Designing a nanobody against an actinomycete alpha/beta hydrolase

A tryptophan on a helix, with proline-bearing loops nearby, marks the site considered here on an alpha/beta hydrolase family protein from Actinomycetes. All structures and outcomes below are computed predictions, plausible but untested by experiment.

Target: MGAPATEWFVSTFFREVHTYLRGYDGSARFRVRARIAEAVAARRPDIVMAHSLGSVATYEALWAYPHLKVDLLITLGSPLALPHAVFDRLEPAPVNGRGRRPPGVKQWVNLADPGDLVAIPPGGVEATFDGVDTDRSGSVAIHTFDFHLVANYLASPRVADLLGPGLA

Starting nanobody: QVQLQESGGGLVQPGGSLRLSCTASESLFRISVIGWYRQISGKERELVARIYGGISTTDYSDSVKGRFTITRDNTKNTVYLQMNSLKRGDTAVYYCNANKQKDYSYEQIWGQGTQVTVSS

Predicted structure:
């Protein structure tokens, strides 16, 4: 287990998806969304990268706060399309079986390791959410080692290409 | 449906202060934007101030910056507009307004309004 970034990554992994999604008014679910929104509002990032359960909370935050603008959202190892357990419990709920890119997000790219048991079905996010960039979305070989994955994913060829001079 | 109840209006002299309250019938965490608009007699309704649900981001119209402050109390589902250094031009009906997510769109909800009169 990686040590330092492990705090954030371990916290994300030990928070079960269903615990987050059972959130109610004043619950951790709404507080996490608010914290994400405060960070986006304060830092005004061009690019937001969200991994695993963090991608679910970020998706919901960007819907709840439509004034927040993000040029590029990158979701990594995302369970957003997981039937029943995640997809059908999102806020906003899918309409006619379709999710949708948050209004403040200009571009949305989804990347997943084909062996990632959280990111199922393979290709599901780009297949079930309107507004995902299907040309740049898809599979990537990213190690799932907790903090180490987060520290190295910026160096991956796919992410490096997305962060190239045109997006800086 | 979300209901909004305003209070705190009244008559005040120029330079005086008032605090408006708007209480929502559900949690402010579920309301993305809530705030105040006003309608000055003979004019269209205009933004005064708004605060985003669950975060500290605020917007103020230029005409009230530095004089009005919007705050929130999540435990009471209430948003406050502290109005200082009031001028005759601030006389209006003040409406609470919430912008709530509904599916992939946003619904505006209006209160019934509260009169603020700034008079000699």

That tryptophan is target W63. Residues are numbered sequentially along each chain, without an antibody scheme. Every swap is in the binder, and each mutant is compared with the working design, the best so far.

1. Problem: Say we engineer S32D/G54N into CDR1 and CDR2. S32 grazes target A64 and P66, and G54 grazes target A34, E38 and Y65. Is the prediction a gain, a loss or no real change in binding? Solution: A large loss. The mutant has no reliable pose. Added charge or bulk may fit poorly here, but the swaps cannot be separated.

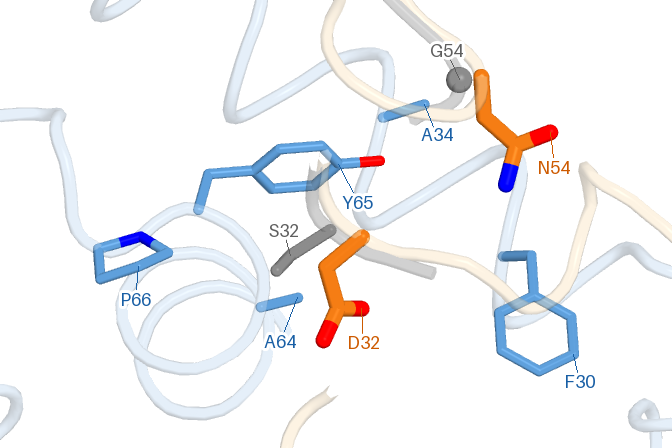
G54N/S32D near target F30, A34, A64, Y65 and P66, with old side chains gray, new ones orange and target residues blue. Only one of the repeated predictions is pictured each time, with dashes for its possible hydrogen bonds; only those that persist from model to model count as bonds in the text.

2. Problem: S27 in CDR1 makes no lasting contact, while Q101 in CDR3 rests on target W63 and P92. Would S27R/Q101F be a predicted upgrade? Solution: No, a steep downgrade, with no dependable placement. Phenylalanine may be too bulky, though the arginine could equally be responsible.

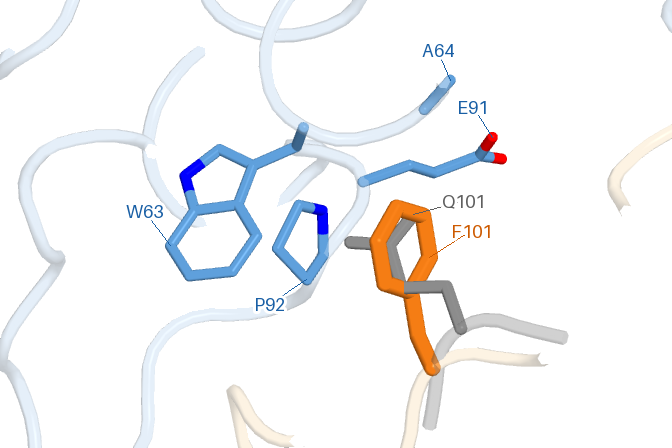
Q101F beside target W63, A64, E91 and P92.

3. Problem: Is S27A/G54I, which changes the same noncontacting serine and lightly touching glycine, expected to be tolerated without loss of affinity? Solution: No, predicted affinity falls sharply and the pose becomes uncertain. Both G54 replacements have fared badly, suggesting a need for glycine's small size or flexibility. Both S27 replacements have too.

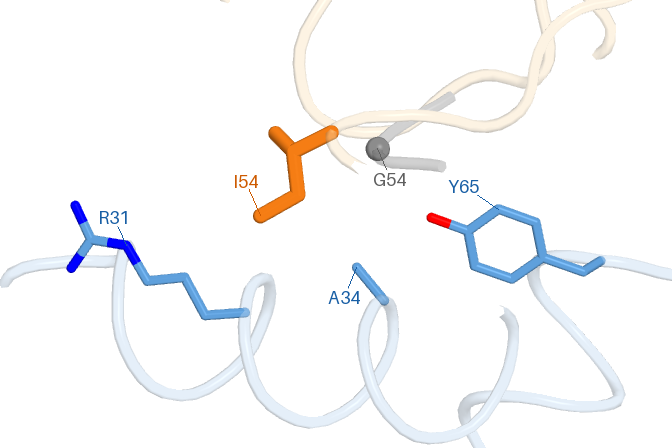
G54I near target R31, A34 and Y65.

4. Problem: G54Y/I55N/Y104D changes that glycine and two well-packed residues. I55 in CDR2 lies against target A34, A37, E38 and Y65. Y104 in CDR3 contacts target W63, P92, V95, G99 and R100, and hydrogen-bonds to the backbone at A93 and R98. Is this mutant modelled to bind more tightly? Solution: No, far less tightly, with no trustworthy pose. Putting small polar groups at 55 and 104 probably sacrifices hydrophobic packing.

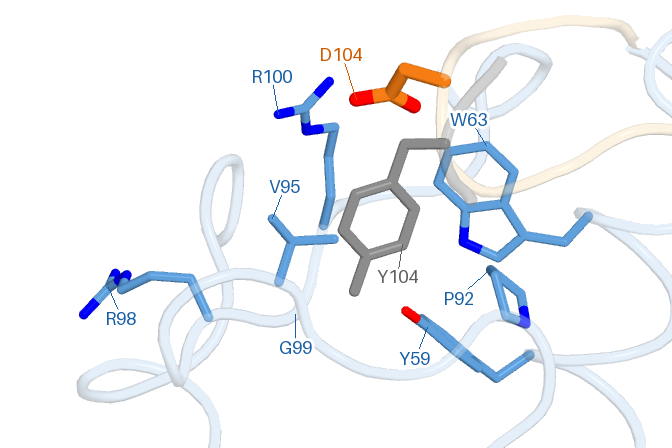
Y104D, overlaid on the earlier design's pose, with target Y59, W63, P92, V95, R98, G99 and R100.

5. Problem: F29 in CDR1 leans on target F30, and Q101 on target W63 and P92. After F29M/Q101N, how well should the nanobody bind? Solution: Much less well, the model predicts, and it finds no convincing arrangement. Losing an aromatic ring or shortening residue 101 could each weaken packing.

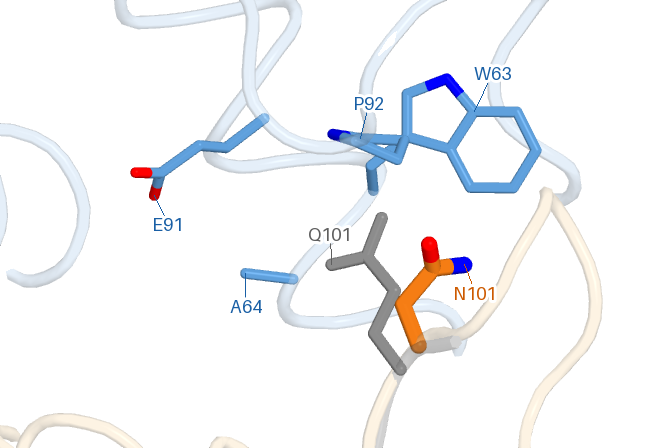
Q101N beside target W63, A64, E91 and P92.

6. Problem: Say we introduce S27G/D103I. S27 has no stable partner, and D103 in CDR3 only brushes target P92. Predicted gain, loss or no real change? Solution: A large loss, again without a credible pose. Such sparse contacts do not explain it, and the starting sequence remains the working design.

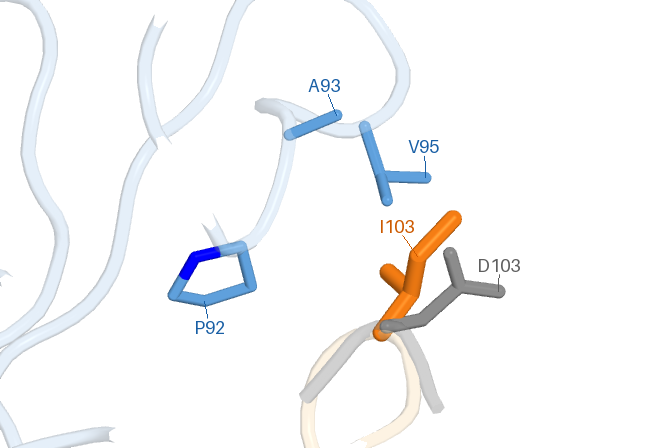
D103I near target P92, A93 and V95.

7. Problem: Suppose CDR3 receives N99Q/Q101L/D103G. N99 has no regular contact, Q101 rests on target W63 and P92, and D103 brushes P92. Would that upgrade predicted binding? Solution: Yes, and this becomes the working design. L101 keeps both partners, G103 still brushes P92, and Q99 just reaches target P66. Leucine plausibly suits those nonpolar rings, while glycine may relax the loop, but neither is tested alone.

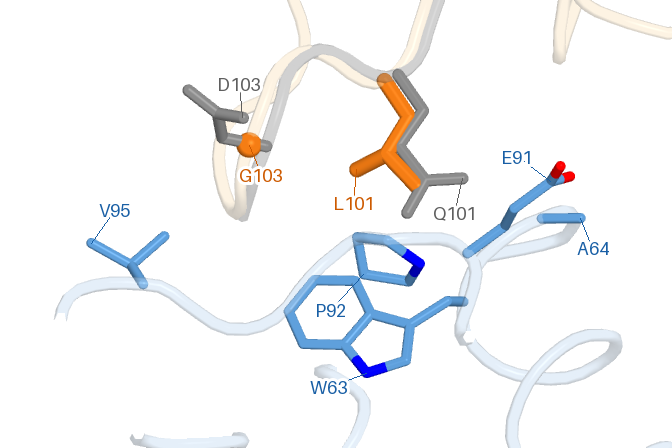
Q101L/D103G with target W63, A64, E91, P92 and V95.

8. Problem: G53 in CDR2 hydrogen-bonds through its backbone to target Y65, and G103 grazes target P92. Y106 in CDR3 packs against target W63, P66 and P103 and hydrogen-bonds to W63's backbone. Is G53A/G103P/Y106W expected to preserve affinity? Solution: No, predicted affinity drops. A53 keeps its bond, the new proline skims target P92, A93 and V95, and binder Y104 adds target P94. W106 retains the packing but loses the hydrogen bond, suggesting that the tyrosine hydroxyl is useful.

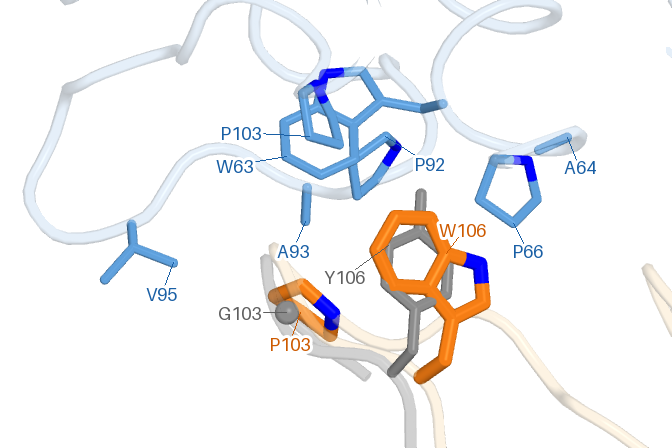
Y106W/G103P with target W63, A64, P66, P92, A93, V95 and P103.

9. Problem: In the working design's CDR2, S56 hydrogen-bonds to target E38 through both backbone and side chain, while T57 has no steady partner. Is S56T/T57D modelled to bind more tightly? Solution: Yes, and both swaps carry forward. T56 keeps both bonds and also packs against E38, while D57 hydrogen-bonds to target H67. Threonine's extra methyl and aspartate's accepting oxygens may both contribute.

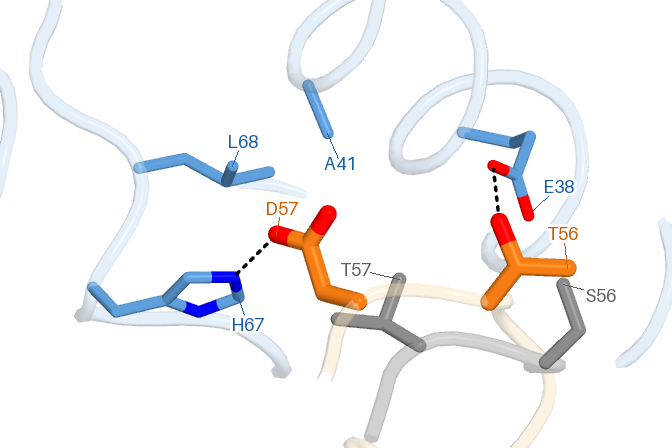
S56T/T57D with target E38, A41, H67 and L68.

10. Problem: F29 now contacts target F30, R31 and A34. Y52 in CDR2 rests on target H67, and L101 on target W63 and P92. After F29E/Y52H/L101P, how well should the mutant bind? Solution: Less well, by prediction. H52 contacts target Y65 and H67 and hydrogen-bonds to the latter, and D57 reaches target A41. However, E29 and P101 both disengage, and losing two nonpolar contact patches probably outweighs those additions.

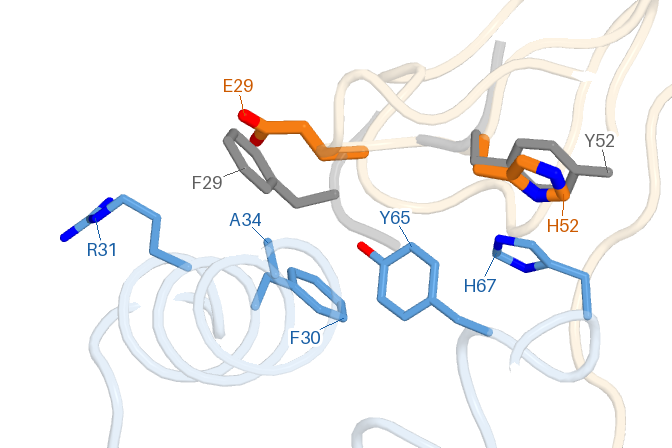
F29E/Y52H with target F30, R31, A34, Y65 and H67.

11. Problem: Say we make L101A/Y104R. Both original residues cover target W63 and P92, and Y104 also contacts target V95, G99 and R100 and bonds to R98's backbone. Predicted gain, loss or no real change? Solution: A large loss. A101 hardly reaches W63, and R104 packs only against V95 and R100, close to the latter's positive charge. Binder T56 also loses its packing on target E38. New salt bridges, R104 to target D130 and binder R30 to target E91, apparently cannot compensate.

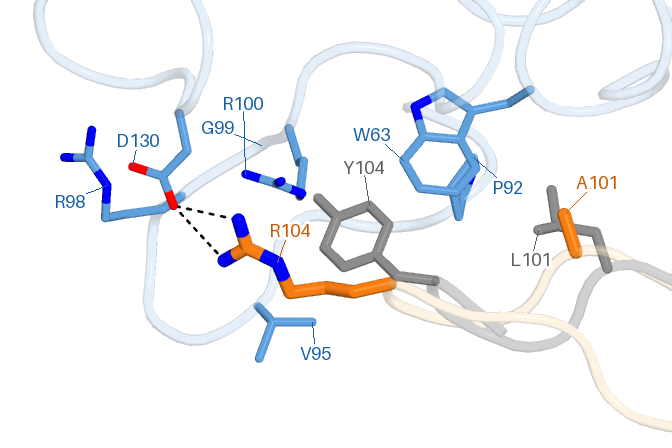
Y104R/L101A with target W63, P92, V95, R98, G99, R100 and D130.

12. Problem: G54 grazes target A34 and Y65, D57 bonds to target H67, and Y104 lies between target W63 and the loop bearing R98. Would G54S/D57S/Y104W be a predicted upgrade? Solution: No, a major downgrade. W104 packs broadly but lacks the bond to R98, and S57 gives up H67, merely brushing target A41. S54 bonds to Y65, but G53 stops doing so, and F29 loses target R31 and A34. The lost hydrogen bonds may matter, though no single swap can be blamed.

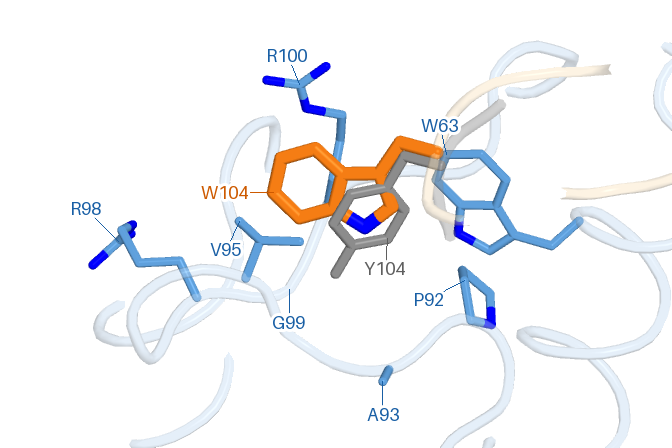
Y104W with target W63, P92, A93, V95, R98, G99 and R100.

13. Problem: In CDR1, S32 now hydrogen-bonds to the backbone of target A64, while I34 makes no sustained contact. Is S32P/I34M expected to be tolerated without loss of affinity? Solution: Yes, predicted affinity even improves, giving a new working design. P32 packs against target A64 and Y65, and M34 stays clear of the target. Binder F29 trades target R31 and A34 for target G26 and S27, and framework R72 replaces binder R30 against target F30. Proline may stiffen and reposition the loop, though methionine could help indirectly.

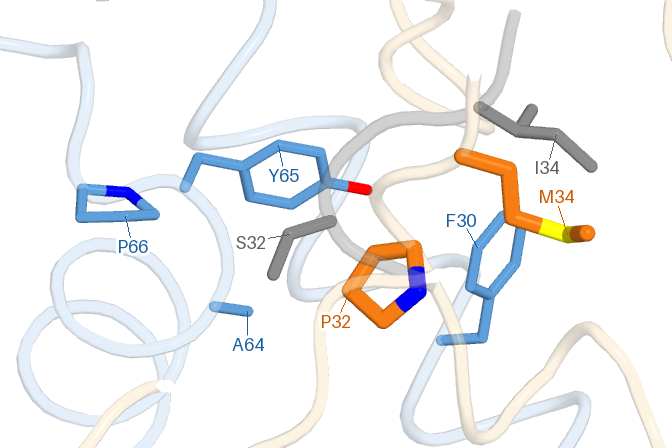
S32P/I34M near target F30, A64, Y65 and P66.

14. Problem: Y52 rests on target Y65 and H67, while Y104 retains its broad packing and its bond to target R98. Is Y52F/Y104E modelled to bind more tightly? Solution: No, far less tightly. F52 keeps both partners. E104 forms a salt bridge with target R100 but loses G99 and the R98 bond. Binder R30 and D57 gain contacts, while F29 and P32 shed some. Complementary charge seems a poor substitute for tyrosine's ring and hydroxyl.

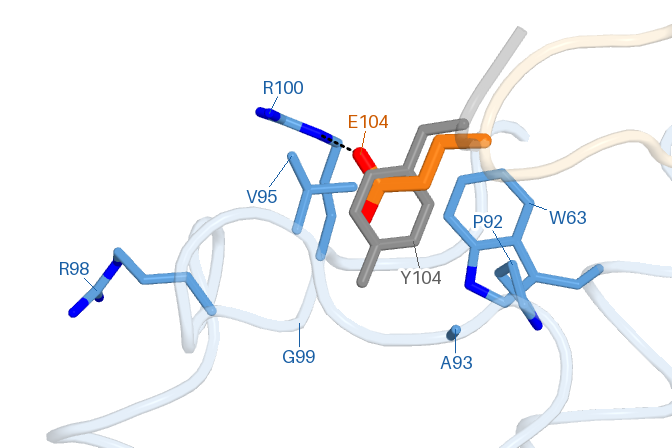
Y104E with target W63, P92, A93, V95, R98, G99 and R100.

15. Problem: Binder F29 covers target G26, S27 and F30, and T56 packs against and bonds twice to target E38. After F29L/T56D, how well should the nanobody bind? Solution: Much less well, the model predicts. L29 only skims F30, D56 disengages, and binder R30 replaces R72 against F30. Leucine lacks the flat aromatic face, and E38 probably repels aspartate.

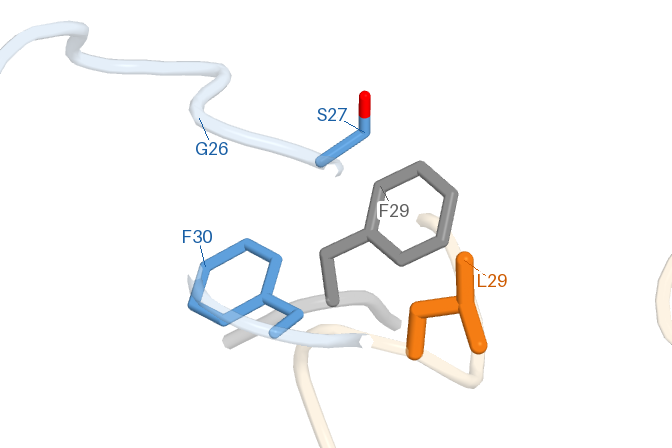
F29L with target G26, S27 and F30.

The best design is mutant 13, predicted to bind far better than the start, with a confidently modelled interface. It carries S32P/I34M/S56T/T57D/N99Q/Q101L/D103G.

Final nanobody: QVQLQESGGGLVQPGGSLRLSCTASESLFRIPVMGWYRQISGKERELVARIYGGITDTDYSDSVKGRFTITRDNTKNTVYLQMNSLKRGDTAVYYCNAQKLKGYSYEQIWGQGTQVTVSS

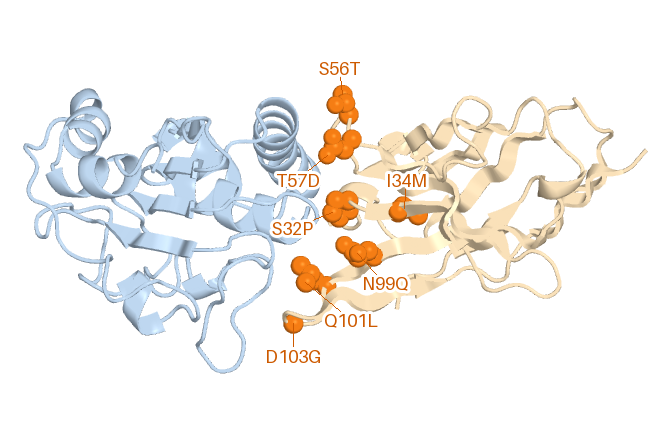
The whole final complex, with the target pale blue, the binder pale orange and side chains that differ from the start as orange spheres.

Although no swap was tested alone, the predictions favor a ring of CDR3 side chains around target W63: leucine at 101, and tyrosines at 104 and 106 that combine packing with hydrogen bonds to the target backbone. In CDR1, they favor phenylalanine at 29 against target F30, and proline at 32 against target A64 and Y65. In CDR2, they favor Y52 and I55 for packing around target Y65, G53 for its backbone bond, threonine at 56 for target E38, and aspartate at 57 for target H67.

The predictions argue against any side chain at 54, charge or tryptophan at 104, an acid at 56, and loss of the ring at 29. Changing binder S27 also accompanied only losses, for reasons the contacts leave unexplained. New salt bridges never made up for lost packing in these models.